Our target was a dehydrogenase from Klebsiella pneumoniae, related to the short-chain alcohol dehydrogenases.

Its sequence was: MTGVDILVNNAGIYGPQDFYATDDATWDNYWQTNVMSGVRLSRGLLPAMVSKGWGRVVFISSESARNIPADMIHYGVTKTAQLSLARGLAKYVAGSGVTVNSVLPGPTISDALPKC

The starting 65-residue minibinder was: QIRSYLVLLNGKQIEIKADEDEVDDVVYIVAIVAYEYFKNGEDDDDDDEVIAEIIMKKLEKRKNQ

Predicted complex (target, then binder):
């Protein structure tokens, strides 16, 4: 048991790979690493946050979730999935005092991120 | 109020404490730190406490801007 108030999910691997060269195992690895990690932590931590009536969950996605580079389709798919996960969890816990949000950093991480 | 953060960063779970009003700053810093580790191709030899110190140092620096 942790007394976690705020979960920040920046679980991600990425890298260019041609669509025709991206095998099922790579797709599965990206899904497990980028998507399921947040699912598992949220499932484990949300009940306590809801019980105490306060919590914040933030998923760090990417602008690649909206403007997917053609050489990183496998990555972009997982980043779009993170947006849906955050939206679904936000609705699930609405009114509990817990919020779930996504942020989408720009194409260069060194650029200033918008304030949430 | 000071809150307990759990940061998932490149397969590590990093614990830090910071004010609840600093969530946006923490998120920004986490994104930068994660990118720096990935871009440099470093083996993840730094332990959780070193990474936590890096995040907290950057957070302190941003508060002075």
């Amino acid at each position: 048991m942790t007394g976690v108030d705020i979960l920040v999910n920046n679980a991600g691997i990425y890298g260019p790979q041609d669509f025709y060269a991206t095998d099922d195992a790579t797709w599965d690895n990206y899904w497990q690493t980028n998507v399921m990690s947040g699912v598992r932590l949220s499932r484990g931590l949300l009940p306590a946050m809801v019980s105490k009536g306060w919590g914040r969950v933030v998923f760090i996605s990417s602008e690649s979730a909206r403007n997917i580079p053609a050489d990183m389709i496998h990555y972009g798919v997982t980043k779009t999935a993170q947006l849906s996960l955050a939206r679904g969890l936000a609705k699930y816990v609405a009114g509990s005092g817990v919020t779930v949000n996504s942020v989408l950093p720009g194409p260069t991480i060194s650029d200033a991120l918008p304030k949430c | 109020q000071i809150r307990s953060y759990l940061v998932l960063l490149n397969g590590k779970q990093i614990e830090i404490k910071a004010d609840e009003d600093e969530v946006d700053d923490v998120v920004y810093i986490v994104a930068i730190v994660a990118y720096e580790y990935f871009k440099n191709g470093e083996d993840d030899d730094d332990d959780d406490e070193v990474i936590a110190e890096i995040i907290m140092k950057k957070l302190e620096k941003r508060k002075n801007q």

The site centred on a target strand, Ile6 to Val8, flanked by loops and hydrophobic residues including Leu41, Trp54, Val58 and Ile60. The binder's first strand paired with it, and its first helix lay alongside. All structures and outcomes here came from computational prediction, without experimental testing.

We begin with p.Leu6Gln/p.Asp24Ala/p.Val30Thr/p.Tyr35His, whose predicted binding was much weaker than the start's. Binder Leu6, in the first strand, had touched target Val4 and Leu7. As glutamine it paired with target Leu104 in a different pose, perhaps because a hydrophobic anchor was gone.

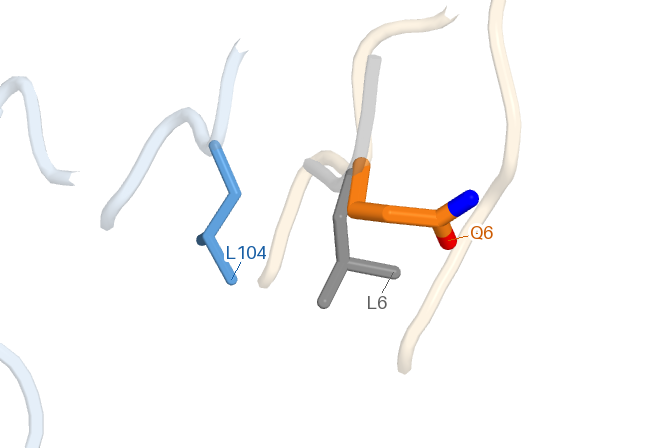
Here p.Leu6Gln is shown near target Leu104, with the old binder laid onto the new pose, the old side chain gray, the new orange and target residues blue. These views use one predicted model apiece and draw its polar contacts as dashes; a bond that most other predictions lack is treated as absent in the text.

The mutant p.Asn10Pro/p.Ala31Pro came out far behind in the prediction, with no reliable pose. Proline lacks a backbone hydrogen-bond donor and may have distorted the binder's loop at position 10, or its helix where Ala31 had met target Ile60.

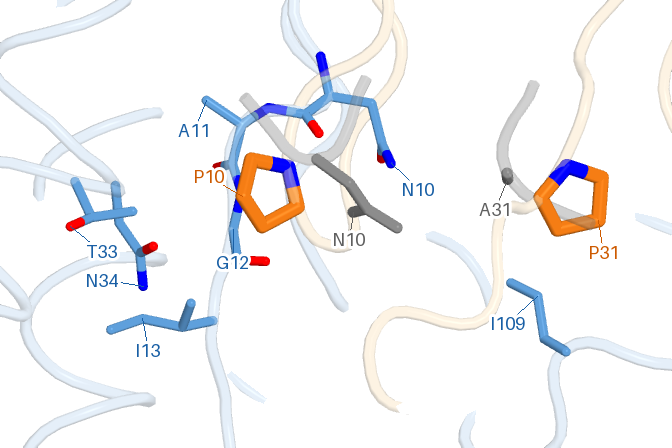
The changes p.Asn10Pro/p.Ala31Pro are laid onto the earlier pose near target Asn10, Thr33 and Ile109.

With p.Leu8Phe/p.Tyr28Phe, predicted binding was weaker. The pose shifted, and the binder's strand position 8 paired with target Ile6 and Val8 instead of Val8 and Asn10, possibly to accommodate the ring. Its helix position 28 lost target Ala112 and Leu113.

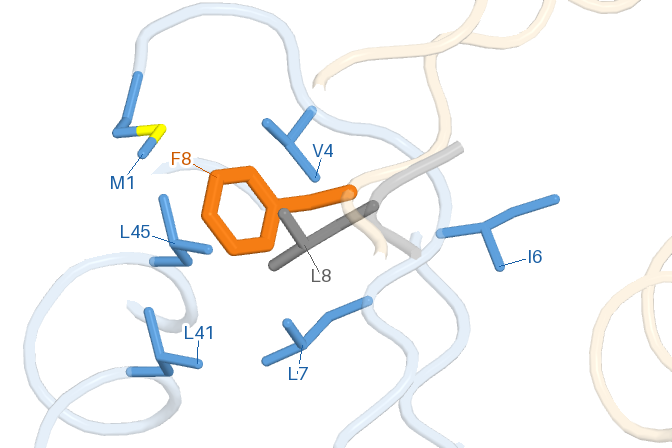
The old binder overlays the new pose for p.Leu8Phe, near target Val4, Leu7 and Leu41.

Next, p.Leu6Asp/p.Leu8Ile/p.Asp25Gln/p.Tyr35Phe fell far behind in the prediction. No dependable pose emerged. A charge replacing binder Leu6, beside target Val4 and Leu7, was a plausible cause.

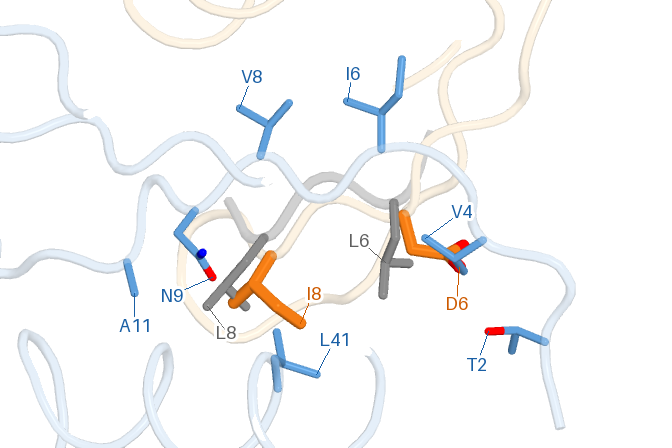
The changes p.Leu6Asp/p.Leu8Ile are laid onto the earlier pose near target Val4, Val8 and Leu41.

For p.Arg3His/p.Ala31Ile/p.Ile32Trp/p.Tyr35Trp, predicted binding was weaker. The binder's His3, in the strand, hydrogen-bonded to target Asp5 but lost Ile6, while both helix tryptophans reached target Ile109. Added hydrophobic contact did not ensure a gain.

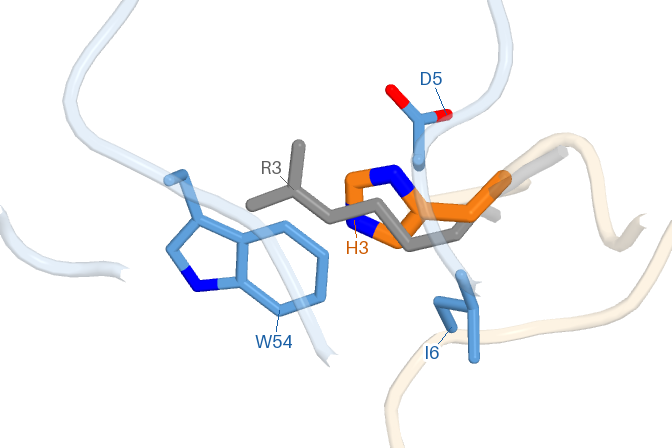
The change p.Arg3His appears with target Asp5, Ile6 and Trp54.

The pair p.Leu9Asn/p.Val23Arg made predicted binding much weaker, and the placement became uncertain. Binder Val23, in the helix, had rested on target Ile6, a greasy neighbour that probably suited a long, charged arginine poorly.

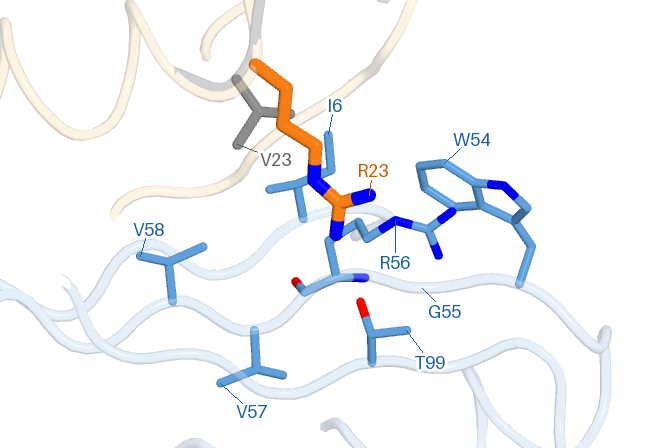
The change p.Val23Arg is laid onto the earlier pose near target Ile6, Trp54 and Val58.

The prediction put p.Ser4Asn/p.Ala31Glu far behind. Binder Asn4 kept the strand pairing and added a hydrogen bond to target Gly3. Binder Glu31, however, sat among target Ile60, Pro105 and Ile109, where burying a charge was probably costly.

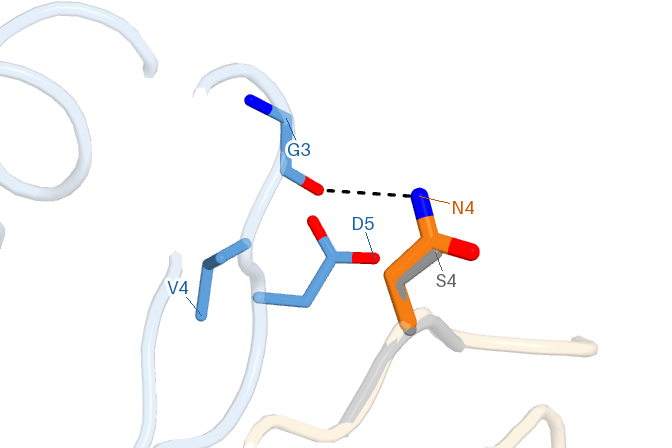
The change p.Ser4Asn appears with target Gly3, Val4 and Asp5.

Predicted binding for p.Arg3Met/p.Ser4Glu/p.Gln13Met/p.Val27Trp was much weaker, with no convincing pose. The binder's helix residue Val27 had nestled among target Val8, Val58, Ile60 and Val103, and tryptophan may simply have been too large.

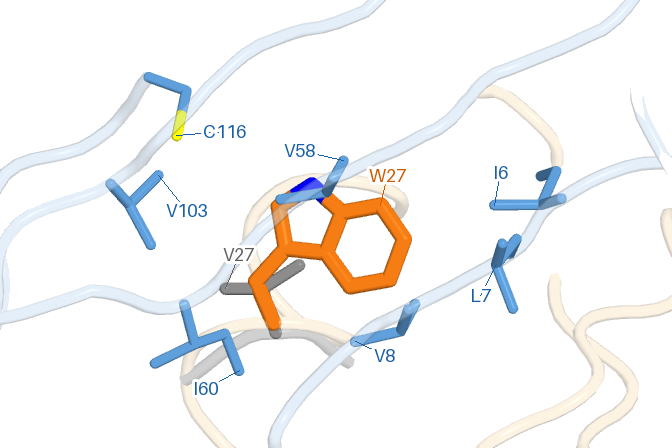
The change p.Val27Trp is laid onto the earlier pose near target Val8, Val58, Ile60 and Val103.

Then p.Arg3Tyr/p.Ala31Gly/p.Ile32Val/p.Phe38Leu came out far behind in the prediction. Binder Tyr3 kept arginine's partners, but Gly31 only grazed target Ile60, and the binder's Val27 lost target Val8. Glycine may have loosened the helix.

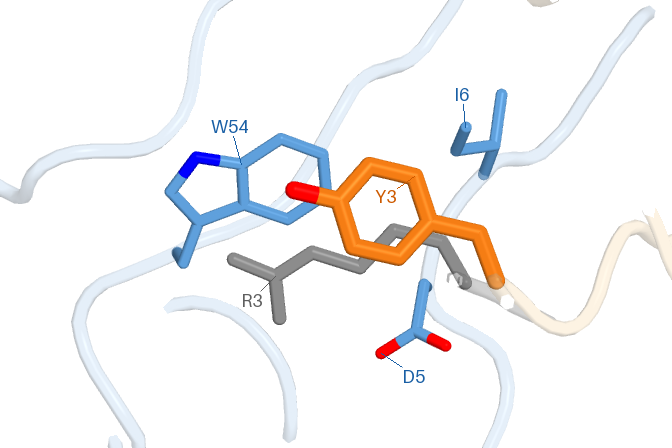
The change p.Arg3Tyr appears with target Asp5, Ile6 and Trp54.

With p.Ser4Lys/p.Val7Ile/p.Leu8Asp/p.Gln13Leu, predicted binding was stronger, and this mutant replaced the start as the running best. Binder Lys4 added a hydrogen bond to the backbone of target Thr2 and lay against Gly3 and Val4. In the binder's second strand, Leu13 settled on target Met1 and Leu41, which glutamine had hardly reached, plausibly a better hydrophobic match. Binder Ile7 still touched target Val8, while Asp8 kept its backbone pairing but lost target Ala11 and Ser37. No single change could be credited.

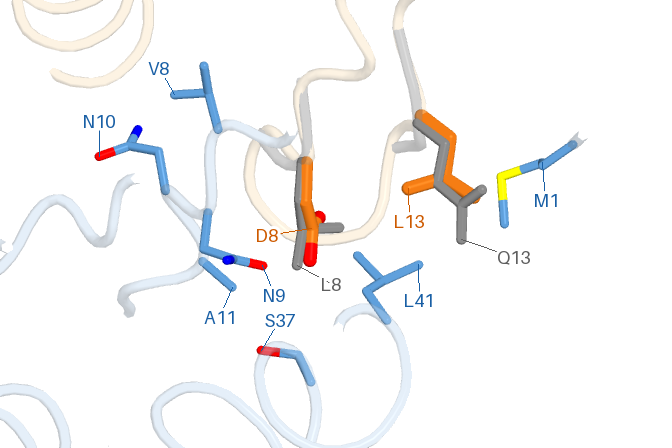
The changes p.Leu8Asp/p.Gln13Leu appear with target Met1, Val8, Asn10 and Leu41.

On that background, p.Leu6Phe/p.Leu9Phe gave much weaker predicted binding. Binder position 6 left target Met1, Val4 and Leu7 for Glu63 and Leu104 in another pose. Since phenylalanine is also hydrophobic, leucine's shape may have mattered too.

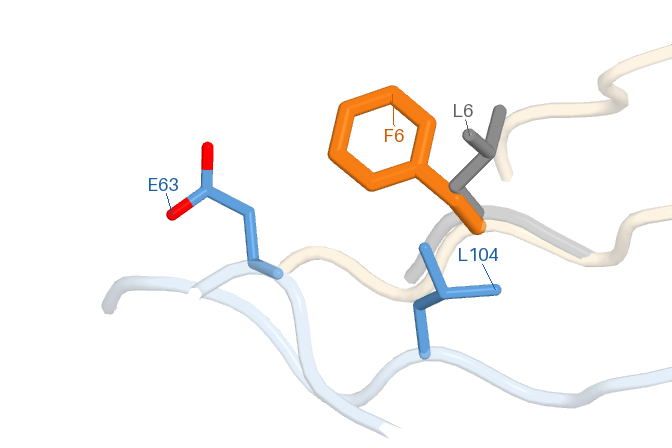
The old binder overlays the new pose for p.Leu6Phe, near target Glu63 and Leu104.

The mutant p.Val27Ile/p.Tyr35Glu trailed the running best in the prediction. Binder Ile27 retained target Val58, Ile60 and Val103 but lost Val8. Further along the helix, Glu35 traded target Ser110 and Leu113 for Ile109, probably a poor partner for a carboxylate.

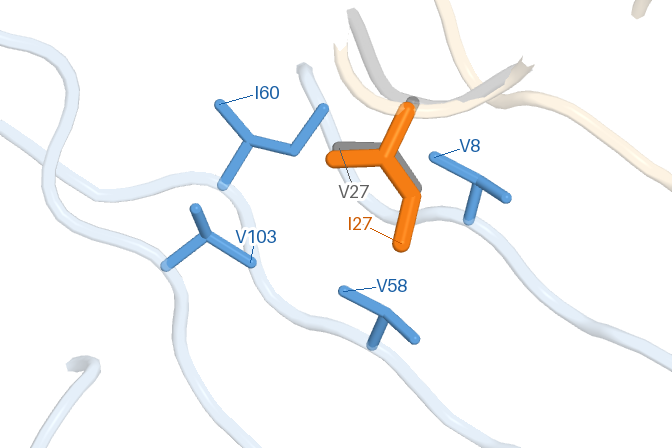
The change p.Val27Ile appears with target Val8, Val58, Ile60 and Val103.

Next, p.Val30Ala/p.Ala34Lys came out ahead in the prediction and became the running best. In the binder's helix, Ala30 gave up packing against target Asn10 and Ile60, and its backbone hydrogen-bonded to that asparagine. Binder Lys34 reached both the side chain and backbone of target Asn10, which alanine had scarcely brushed. These hydrogen bonds may have outweighed the lost packing and the like charge of nearby target Lys79.

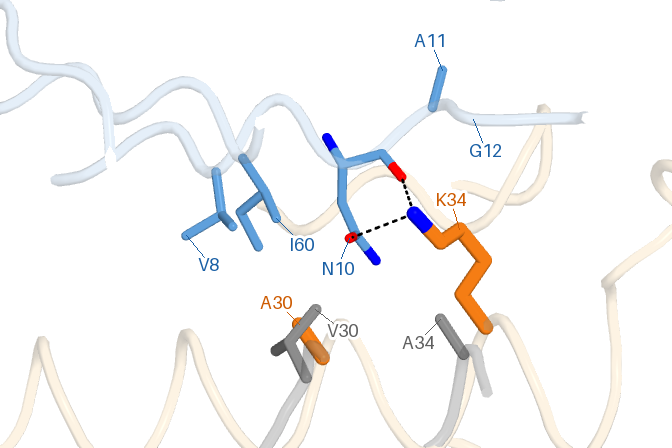
The changes p.Val30Ala/p.Ala34Lys appear with target Asn10, Gly12 and Ile60.

After p.Lys34Arg/p.Lys39Arg, predicted binding was essentially unchanged, so the lysines stayed. Binder Arg34 preserved both hydrogen bonds to target Asn10, suggesting that either long donor could serve. Its loop residue Arg39 made no lasting contact.

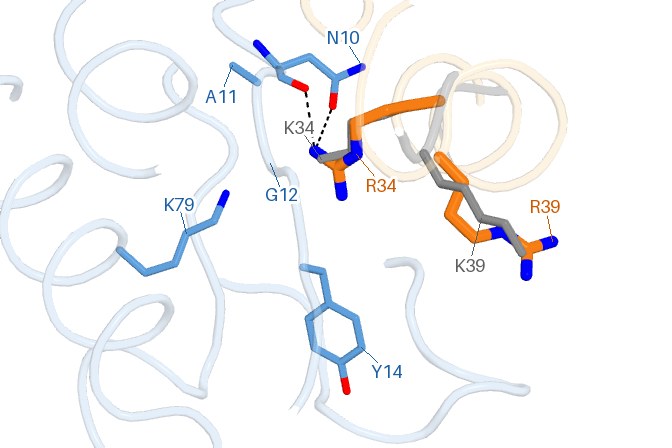
The changes p.Lys34Arg/p.Lys39Arg appear with target Asn10, Gly12, Tyr14 and Lys79.

The prediction placed p.Asp8Leu/p.Asn10Gln/p.Glu20Asp/p.Ala30Pro far behind, without a trustworthy pose. Leucine at binder position 8 had been tolerated at the start, so a likelier culprit was proline in the helix, where Ala30 had hydrogen-bonded to target Asn10.

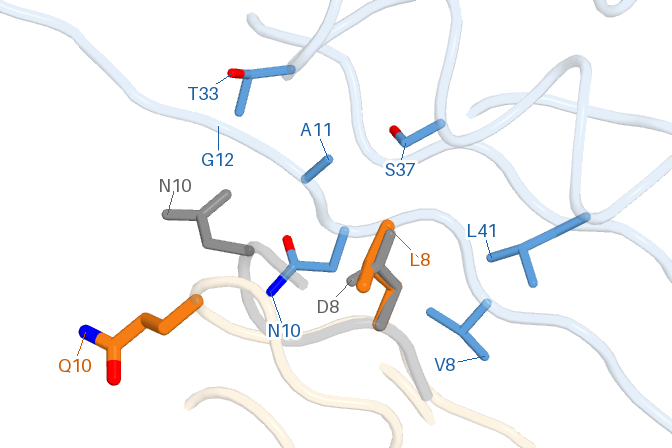
The changes p.Asp8Leu/p.Asn10Gln are laid onto the earlier pose near target Asn10, Gly12 and Leu41.

For p.Arg3Tyr/p.Lys34His, predicted binding was much weaker. Binder Tyr3 kept arginine's contacts, but the shorter His34 hydrogen-bonded to target Gly12 and abandoned Asn10. That loss offered an explanation, although tyrosine's role was not isolated.

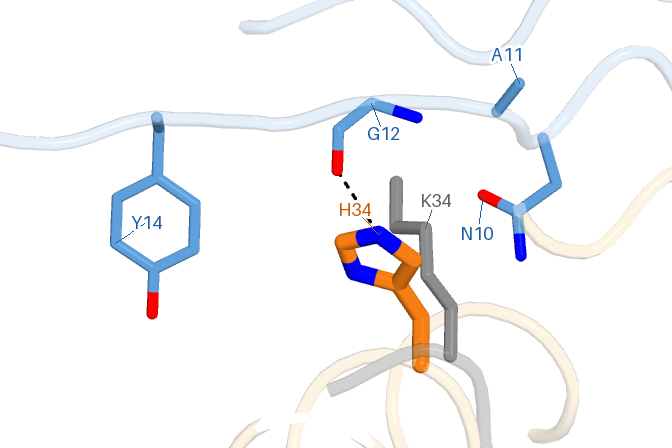
The change p.Lys34His appears with target Asn10, Gly12 and Tyr14.

With p.Arg3Met/p.Lys4Ile/p.Asp8Lys/p.Leu13Ile, the binder came out behind in the prediction. Its Met3 kept the old contacts and Lys8 gained backbone pairing, but Ile4 could not hydrogen-bond to target Thr2 and Ile13 lost target Leu41. Either loss may have contributed.

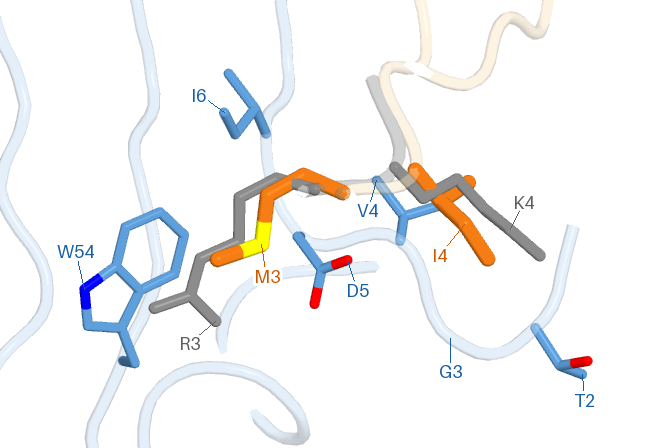
The changes p.Arg3Met/p.Lys4Ile appear with target Thr2, Asp5, Ile6 and Trp54.

The best design overall therefore carried p.Ser4Lys/p.Val7Ile/p.Leu8Asp/p.Gln13Leu/p.Val30Ala/p.Ala34Lys. Its interface was confidently modelled, and its predicted binding was much stronger than the start's.

Its sequence was: QIRKYLIDLNGKLIEIKADEDEVDDVVYIAAIVKYEYFKNGEDDDDDDEVIAEIIMKKLEKRKNQ

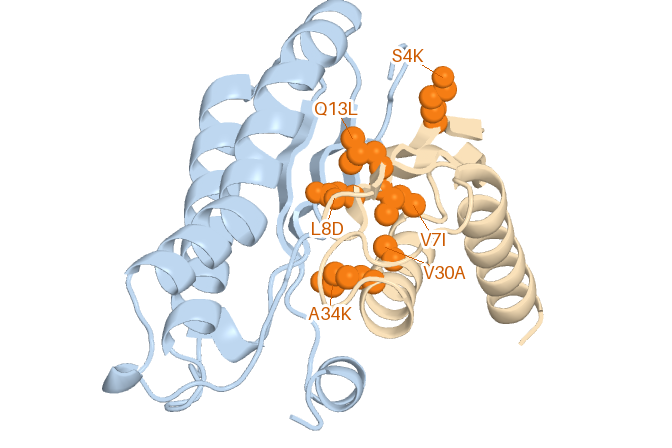
The whole final complex shows the target in pale blue and the binder in pale orange, with side chains differing from the start as orange spheres.

So what did this target want? Because changes came in groups, the individual preferences remain inferences. The predictions favored a binder strand whose positions 4, 6 and 8 paired with the target backbone from Asp5 to Val8. They favored leucines at binder positions 6 and 13 against the target's Met1, Val4, Leu7 and Leu41 patch, and a compact valine at 27 against target Val58 and Ile60. On the polar side, they favored binder Lys4 reaching target Thr2, and a small residue at 30 with lysine or arginine at 34 engaging target Asn10. Binder Arg3, against target Asp5, Ile6 and Trp54, was worth keeping.

The predictions disfavored mutants with proline or glycine in the binder's first helix, charges at its positions 6, 23 or 31, or bulky rings at 6, 8 or 27.